# Minibinder mutants against a DUF6878 domain-containing protein

The target was a DUF6878 domain-containing protein from Sphingomonadales.

Target sequence: MTDIQAAMVDFAARQAERAAQADTRLQHLKQALIPQLRQAGIDTVEIRFDGYGDSGAIEEIECRDAAGQALACPEMFVAIVPDGDAAAAGEPKQETLNGALESLGYLALERHHPGWEINDGASGALMIDVGTATFMLECSLRYTGYEEHSTEL

Starting minibinder: MKKERFKEGEEALDEHIELLKKEYPEPETVRKLDEIQRLMKEDRKFNKEMVKLAFDFSQKLQKSMKEPSGDPAEQARKFLNLLLEQLEKYKASQ

Modelled complex:
Amino acid sequence: MTDIQAAMVDFAARQAERAAQADTRLQHLKQALIPQLRQAGIDTVEIRFDGYGDSGAIEEIECRDAAGQALACPEMFVAIVPDGDAAAAGEPKQETLNGALESLGYLALERHHPGWEINDGASGALMIDVGTATFMLECSLRYTGYEEHSTEL
Amino acid sequence: MKKERFKEGEEALDEHIELLKKEYPEPETVRKLDEIQRLMKEDRKFNKEMVKLAFDFSQKLQKSMKEPSGDPAEQARKFLNLLLEQLEKYKASQ
């Protein structure tokens, strides 16, 4: 009794700690990305994803300037603090801008919608407004419904 | 090393399943919990399903601990039943 009660509390606490660590990593990515996106003249970013069955992926990353014209994601580097305990003591790692945007997308999905990539899955986009530094995850979770019918023959 | 680190959610669930086996030692229950642990290692889809289930339950558990009617033994039974139900759903889909 007491052991299982302590285990349930510990389980919830460990899940909460993981969520907090992911939130910290998200904040570091956002802080690293915005200055580079502004320097590149990017006004909006759309990180599209789709997951179904037994796999999922970031499908496309679309960058646009203030005029709404599509821009190729420039060959730039972003200094990223490595995740986990190594981040507290470690060296920043250089990632490509595109790679950092992908990392942001996957981290956000794993943080807020674990399981997005399997079964009915999910689709949507992570939207970045660079001017306001607003990051919005738009996620449509799919589900299977049943319509039942009975007919006497 | 680093590979082992990004399985922390799975490890927490694994440890909790071991405690459930001690609390609910009936042979059929233990066999099913063993099967869950095996499938989590062998099937990526099942692994992700179980991680999602654990995530959802932990959120509900935190909420229930703030209410007067929270009973840890009842919560443990609910979690066990959710795990076993997920196993049956997986097997029915094979």

All structures and binding outcomes here were predicted by computation, not measured.

## 1. F55Y/P72Y

With F55Y/P72Y in place, the binder was predicted to underperform the parent sequence, here the starting design. Binder Phe55 had rested against target Pro114, and binder Pro72 against target Gln5. The swaps added a hydroxyl at one site and a large ring at the other. The mutant could not be placed reliably, leaving the cause unclear, and it was dropped.

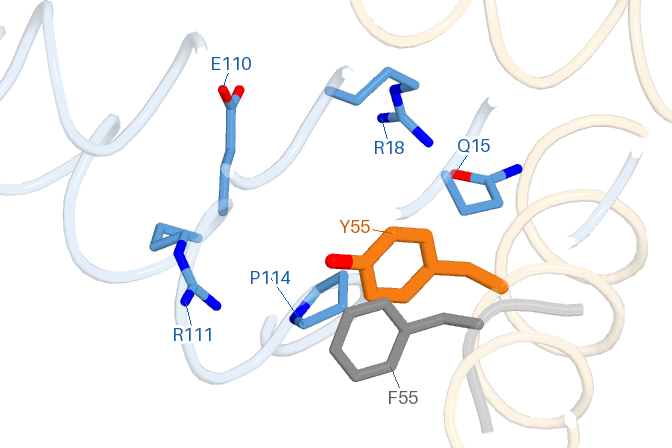
F55Y near target Gln15, Arg111 and Pro114, with the old side chain gray, the new one orange and target residues blue. Each close-up shows one of several predicted models, with close polar atoms joined by dashes; the text goes by what most predictions agree on, which may be fewer bonds.

## 2. L20W/E49Y

L20W/E49Y came out as likely looser than the parent sequence in the model. Binder Leu20 had grazed target Ile4, while binder Glu49 had touched target Ile118 and hydrogen-bonded to Asn119. Either aromatic replacement may have been too bulky, but no dependable complex emerged to show it. Neither was kept.

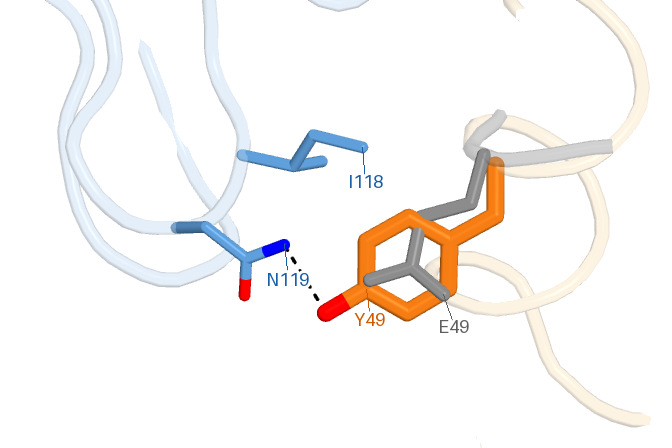
E49Y beside target Ile118 and Asn119.

## 3. E49D/F57R

E49D/F57R was a predicted regression from the parent sequence and was discarded. Aspartate shortened the binder's reach toward target Ile118 and Asn119, and arginine put a charge where binder Phe57 had met the hydrophobic target Met8. Either could have hurt, though the mutant's binding geometry was too uncertain to tell.

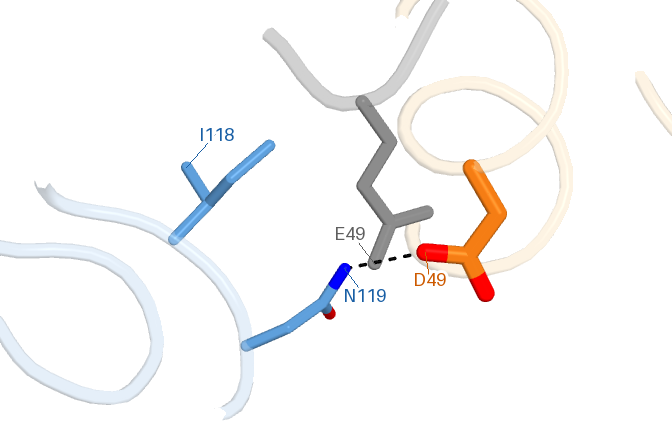
E49D beside target Ile118 and Asn119.

## 4. R44P

The R44P mutant was predicted to bind the target better and became the parent sequence. Binder Arg44, in helix 3, had formed a salt bridge with target Glu117 and a hydrogen bond to the backbone of target Asp54. Proline made no lasting contact, so the contacts did not explain the gain; a stiffer local backbone was one possibility.

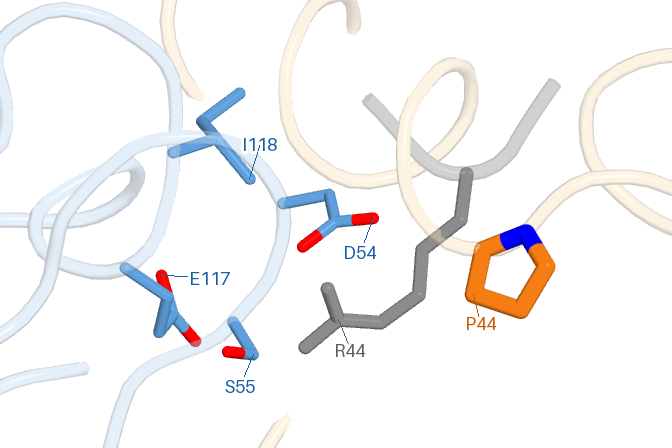
R44P near target Asp54, Ser55, Glu117 and Ile118.

## 5. E23A

The computed outcome of E23A was no real change in binding. Alanine lay against target Ile4 as binder Glu23 had, suggesting that this nonpolar contact did not need the carboxylate. The parent sequence retained Glu23.

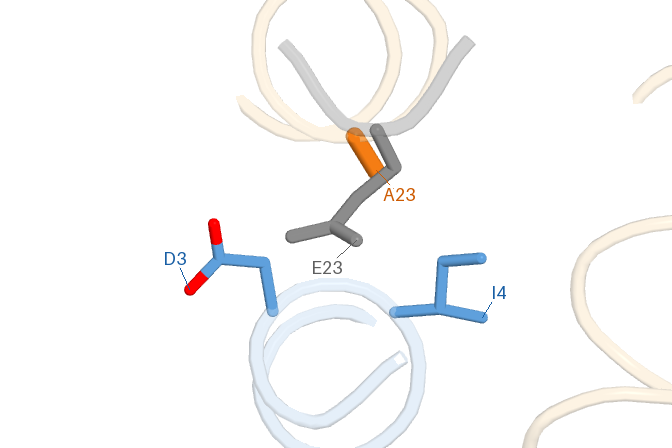
E23A next to target Asp3 and Ile4.

## 6. G9Y/G70F

With G9Y/G70F in place, the binder was predicted to outperform the parent sequence. Neither glycine had held a steady contact. Binder Tyr9, in helix 1, now lay against target Phe11 and Gln15 and hydrogen-bonded to the latter, while binder Phe70 reached target Val9 from a loop.

The binder also shifted. Its Phe6 moved from target Glu110 to Ile118, its Ala12 met target Phe11, and its Glu8 formed a salt bridge with target Arg18. Its Arg5 left target Tyr106, and its Glu15 lost a salt bridge to target Arg14. Covering more hydrophobic surface plausibly helped, though neither swap was tested alone. Both were carried forward.

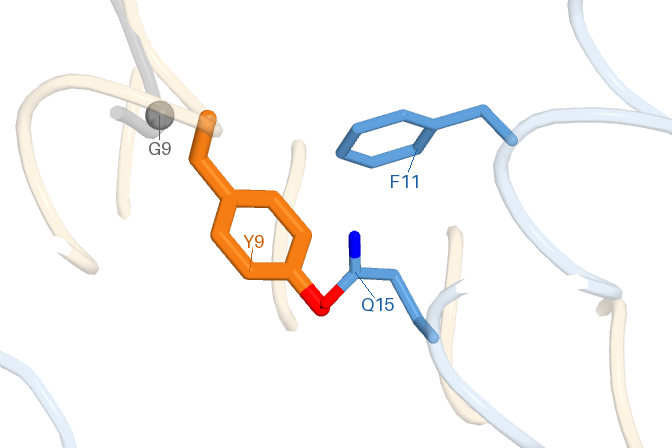
G9Y with target Phe11 and Gln15, the old binder overlaid on the new pose.

## 7. L20V/F79V

L20V/F79V was modelled as likely on par with the parent sequence. Binder Val20 still reached target Ile4, and binder Val79 still reached target Met8, so smaller hydrophobic side chains appeared sufficient. The swaps were not adopted.

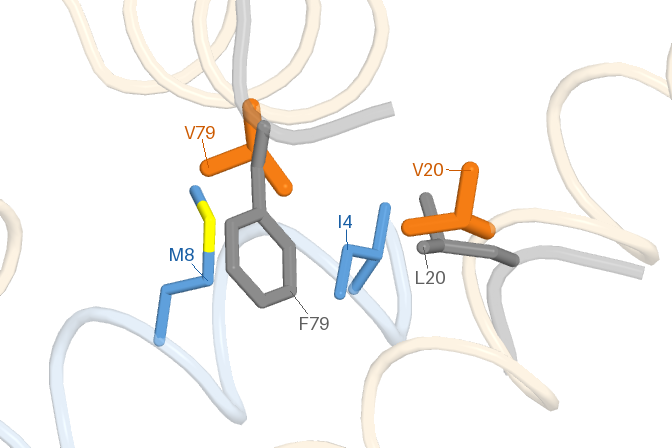
L20V/F79V with target Ile4 and Met8.

## 8. P72Q/F79W

For P72Q/F79W, the prediction was essentially no change from the parent sequence, which stayed in place. Binder Gln72 preserved the contacts with target Met1 and Gln5, and binder Trp79 the one with target Met8. Binder Ala76 also met that methionine, while binder His16 lost its hydrogen bond to the backbone of target Ala7. Position 79 thus seemed to accept both small and large hydrophobic residues.

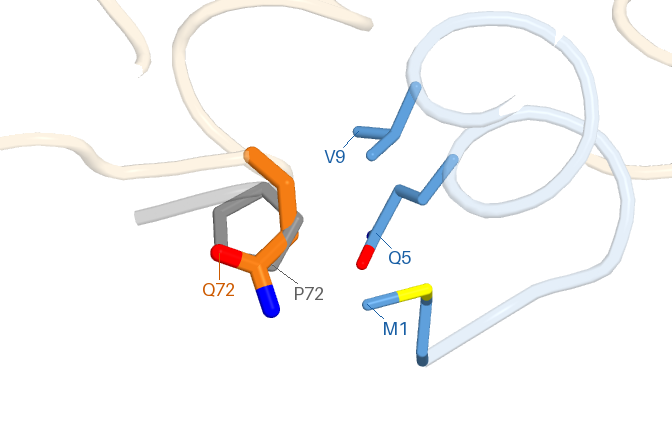
P72Q near target Met1, Gln5 and Val9.

## 9. E23N/L61Q

The E23N/L61Q mutant was predicted to bind far worse and was rejected. Binder Glu23 had touched target Thr2 and Ile4, and binder Leu61 had nestled against target Met8 and Ala12; the mutant found no convincing placement. Since position 23 had tolerated alanine earlier, a polar amide at the hydrophobic position 61 was the likelier cause, though it was not isolated.

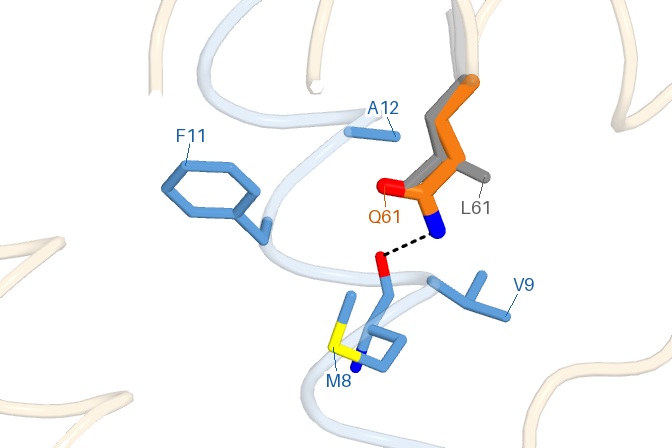
L61Q among target Met8, Val9, Phe11 and Ala12.

## 10. K3P/L20V

The outcome of K3P/L20V was a large predicted loss of binding, and neither swap was kept. The backbone of binder Lys3 had hydrogen-bonded to target Glu117, whereas proline made no stable contact. Binder Val20 only brushed target Ile4. As the pose shifted, binder Phe6 left target Ile118, binder Tyr9 traded target Phe11 for Arg18, and binder Glu8 lost its salt bridge. L20V had been tolerated in mutant 7, so suspicion fell on proline, which has no backbone amide hydrogen to donate.

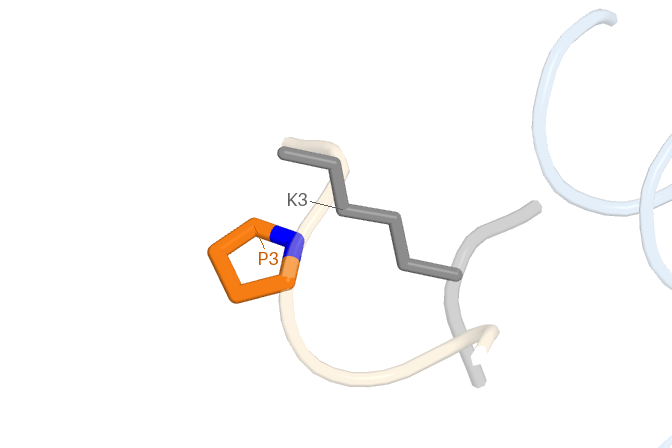
K3P with the old binder overlaid on the new pose and no target residue near enough to draw.

## 11. E8Q/L19Y

With E8Q/L19Y in place, the binder was predicted to fall far short of the parent sequence. Neutral binder Gln8 still touched target Arg18 and made a backbone hydrogen bond to it, but the salt bridge was gone. Binder Tyr19 lay on target Ile4 and Ala7, where leucine had covered Asp3 and Ile4. The binder moved, losing its Phe6 contact with target Ile118, along with its Tyr9 contact with target Phe11 and hydrogen bond to Gln15. Lost charge or added bulk could have displaced it, and both swaps were dropped.

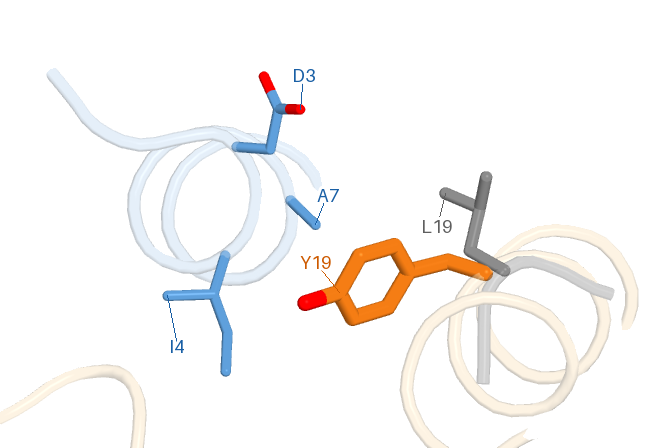
L19Y with target Asp3, Ile4 and Ala7, the old binder overlaid on the new pose.

## 12. Y9T/S58T

Y9T/S58T was modelled as likely looser than the parent sequence and was set aside. Binder Thr9 only skimmed target Gln15 and Arg18, lacking tyrosine's hydrogen bond and its reach to target Phe11. Binder Thr58 sat more firmly on target Gln15 than serine had. The pose shifted, again separating binder Phe6 from target Ile118 and breaking the binder Glu8 salt bridge. This suggested that the tyrosine helped hold helix 1 in position.

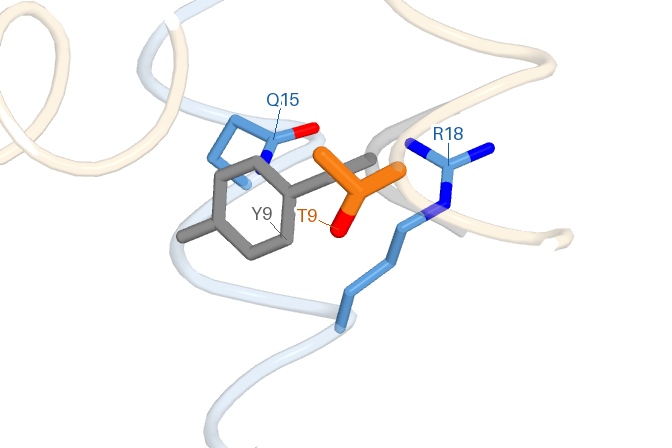
Y9T with target Gln15 and Arg18, the old binder overlaid on the new pose.

## 13. L19G/P72Y

L19G/P72Y brought no appreciable predicted change from the parent sequence and was not adopted. Binder Gly19 lost target Asp3 and scarcely reached Ile4, and binder His16 lost its hydrogen bond to target Ala7. Binder Tyr72 kept target Met1 and Gln5 and added Val9. The effects may have cancelled, or both positions may have been permissive. Tolerance of P72Y here pointed tentatively to F55Y as the problem in mutant 1.

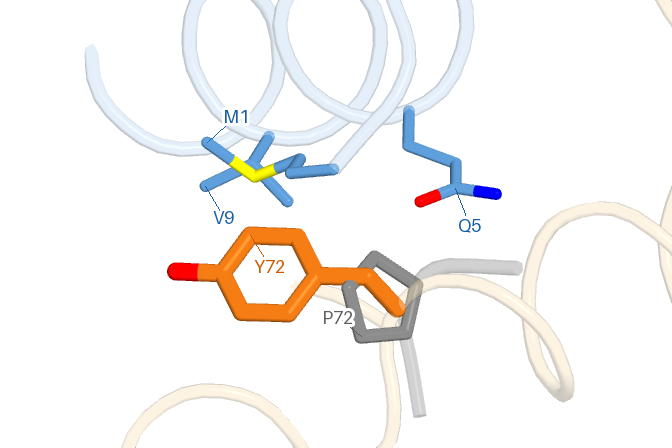
P72Y near target Met1, Gln5 and Val9.

## 14. K2S/K48R

The K2S/K48R mutant was predicted to bind far better and became the parent sequence. Binder Lys2 had only glanced off target Glu110 and Glu117. Serine hydrogen-bonded to the backbone of target Gly115 through both its own backbone and its hydroxyl, and also bonded to target Glu117.

Binder Lys48 had hydrogen-bonded to the backbone of target Ile118. Arginine kept that bond, added others to the backbones of target Gly121 and Arg142, and lay along target Ile118 and Asn119. Its broad guanidinium group probably suited these loops because it can reach several carbonyls at once. Elsewhere, binder Lys3, Phe6 and Lys45 gained contacts with target Glu117, Pro114 and Thr144, respectively. The credit could not be divided between the swaps.

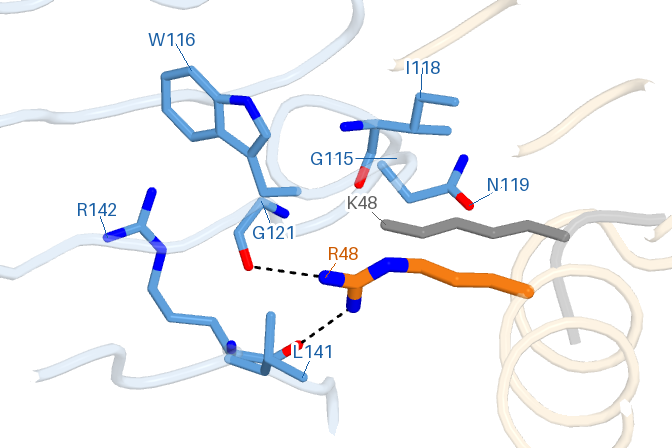
K48R among target Ile118, Asn119, Gly121 and Arg142.

## 15. L19S/R48K

The computed outcome of L19S/R48K was a loss of binding, so the parent sequence stood. Binder Lys48 bonded to the backbones of target Gly115 and Ile118 but missed Gly121 and Arg142, and binder Lys52 left target Leu141. Binder Ser19 kept target Ile4 but lost Asp3. Because position 19 had tolerated even glycine, removing the arginine was the more plausible cause: positive charge alone seemed insufficient.

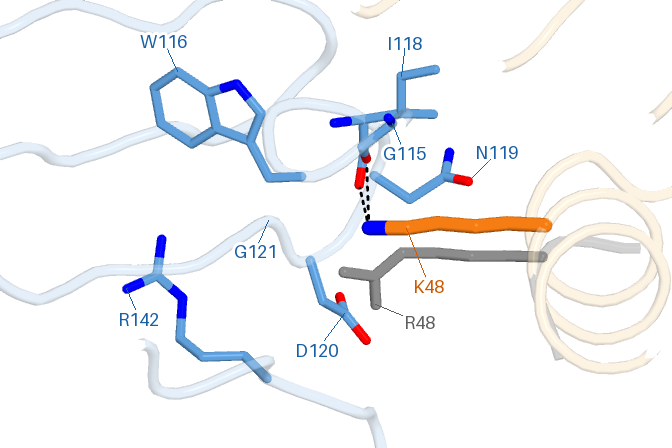
R48K among target Gly115, Ile118, Asn119, Gly121 and Arg142.

## 16. A12L/K45L

With A12L/K45L in place, the binder was predicted to underperform the parent sequence by a wide margin. Binder Leu45 lost lysine's hydrogen bond and packing with target Thr144. Binder Leu12 stayed on target Phe11, but binder His16 lost both that ring and its bond to target Ala7, perhaps crowded out by leucine. Binder Ser2 also lost its side-chain bond to target Gly115. Either swap could have been responsible, and neither was kept.

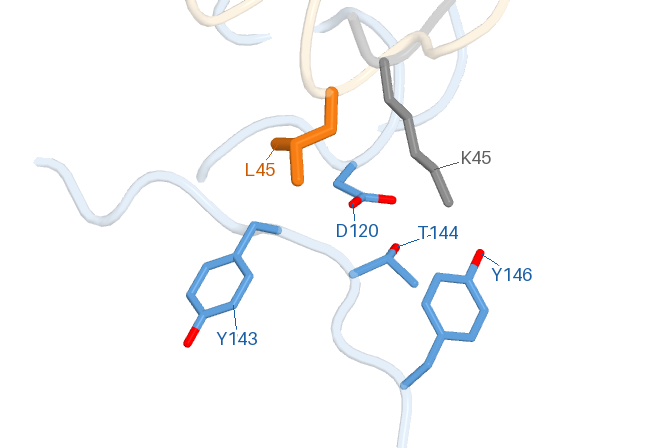
K45L near target Asp120, Tyr143, Thr144 and Tyr146.

## Final design

The best design carried K2S/G9Y/R44P/K48R/G70F. It was predicted to bind far better than the start, with a confidently modelled interface.

Final sequence: MSKERFKEYEEALDEHIELLKKEYPEPETVRKLDEIQRLMKEDPKFNREMVKLAFDFSQKLQKSMKEPSFDPAEQARKFLNLLLEQLEKYKASQ

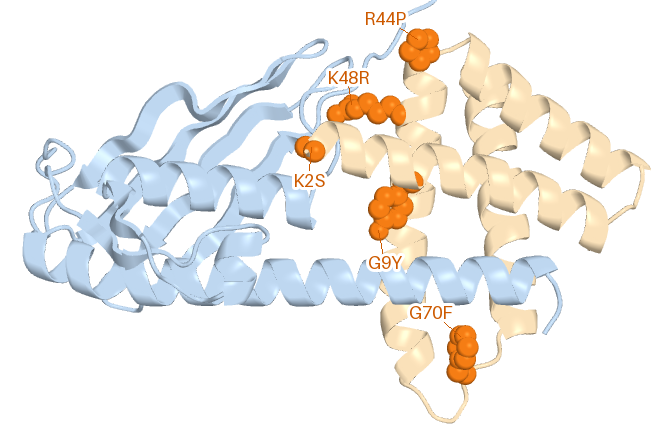
The final complex, with the target pale blue, the binder pale orange and the side chains changed from the start as orange spheres.

## What the predictions favored

Along the target's N-terminal helix, the predictions favored hydrophobic cover: binder Tyr9 and a small Ala12 at target Phe11, binder Phe57 and Leu61 at target Met8, and binder Phe70 at target Val9. Binder His16 spanned this face, and an acidic binder Glu8 paired with target Arg18.

At the target's loops, they favored hydrogen-bond donors on the binder: a small Ser2, the free backbone amide of Lys3, a long Lys45 and the guanidinium of Arg48. Binder Phe6 and Phe55 supplied rings against target Pro114, and binder Pro44 was preferred despite lacking a steady contact. Binder positions 19, 20, 23, 72 and 79 tolerated some substitutions.

Most swaps came in pairs, so individual preferences remained inferences. On that basis, the binder changes to avoid were proline at 3, loss of the charge at 8 or the ring at 9, extra bulk at 12, large aromatics at 19 or 20, leucine at 45, lysine at 48, tyrosine or aspartate at 49, and added polarity at 55, 57 or 61.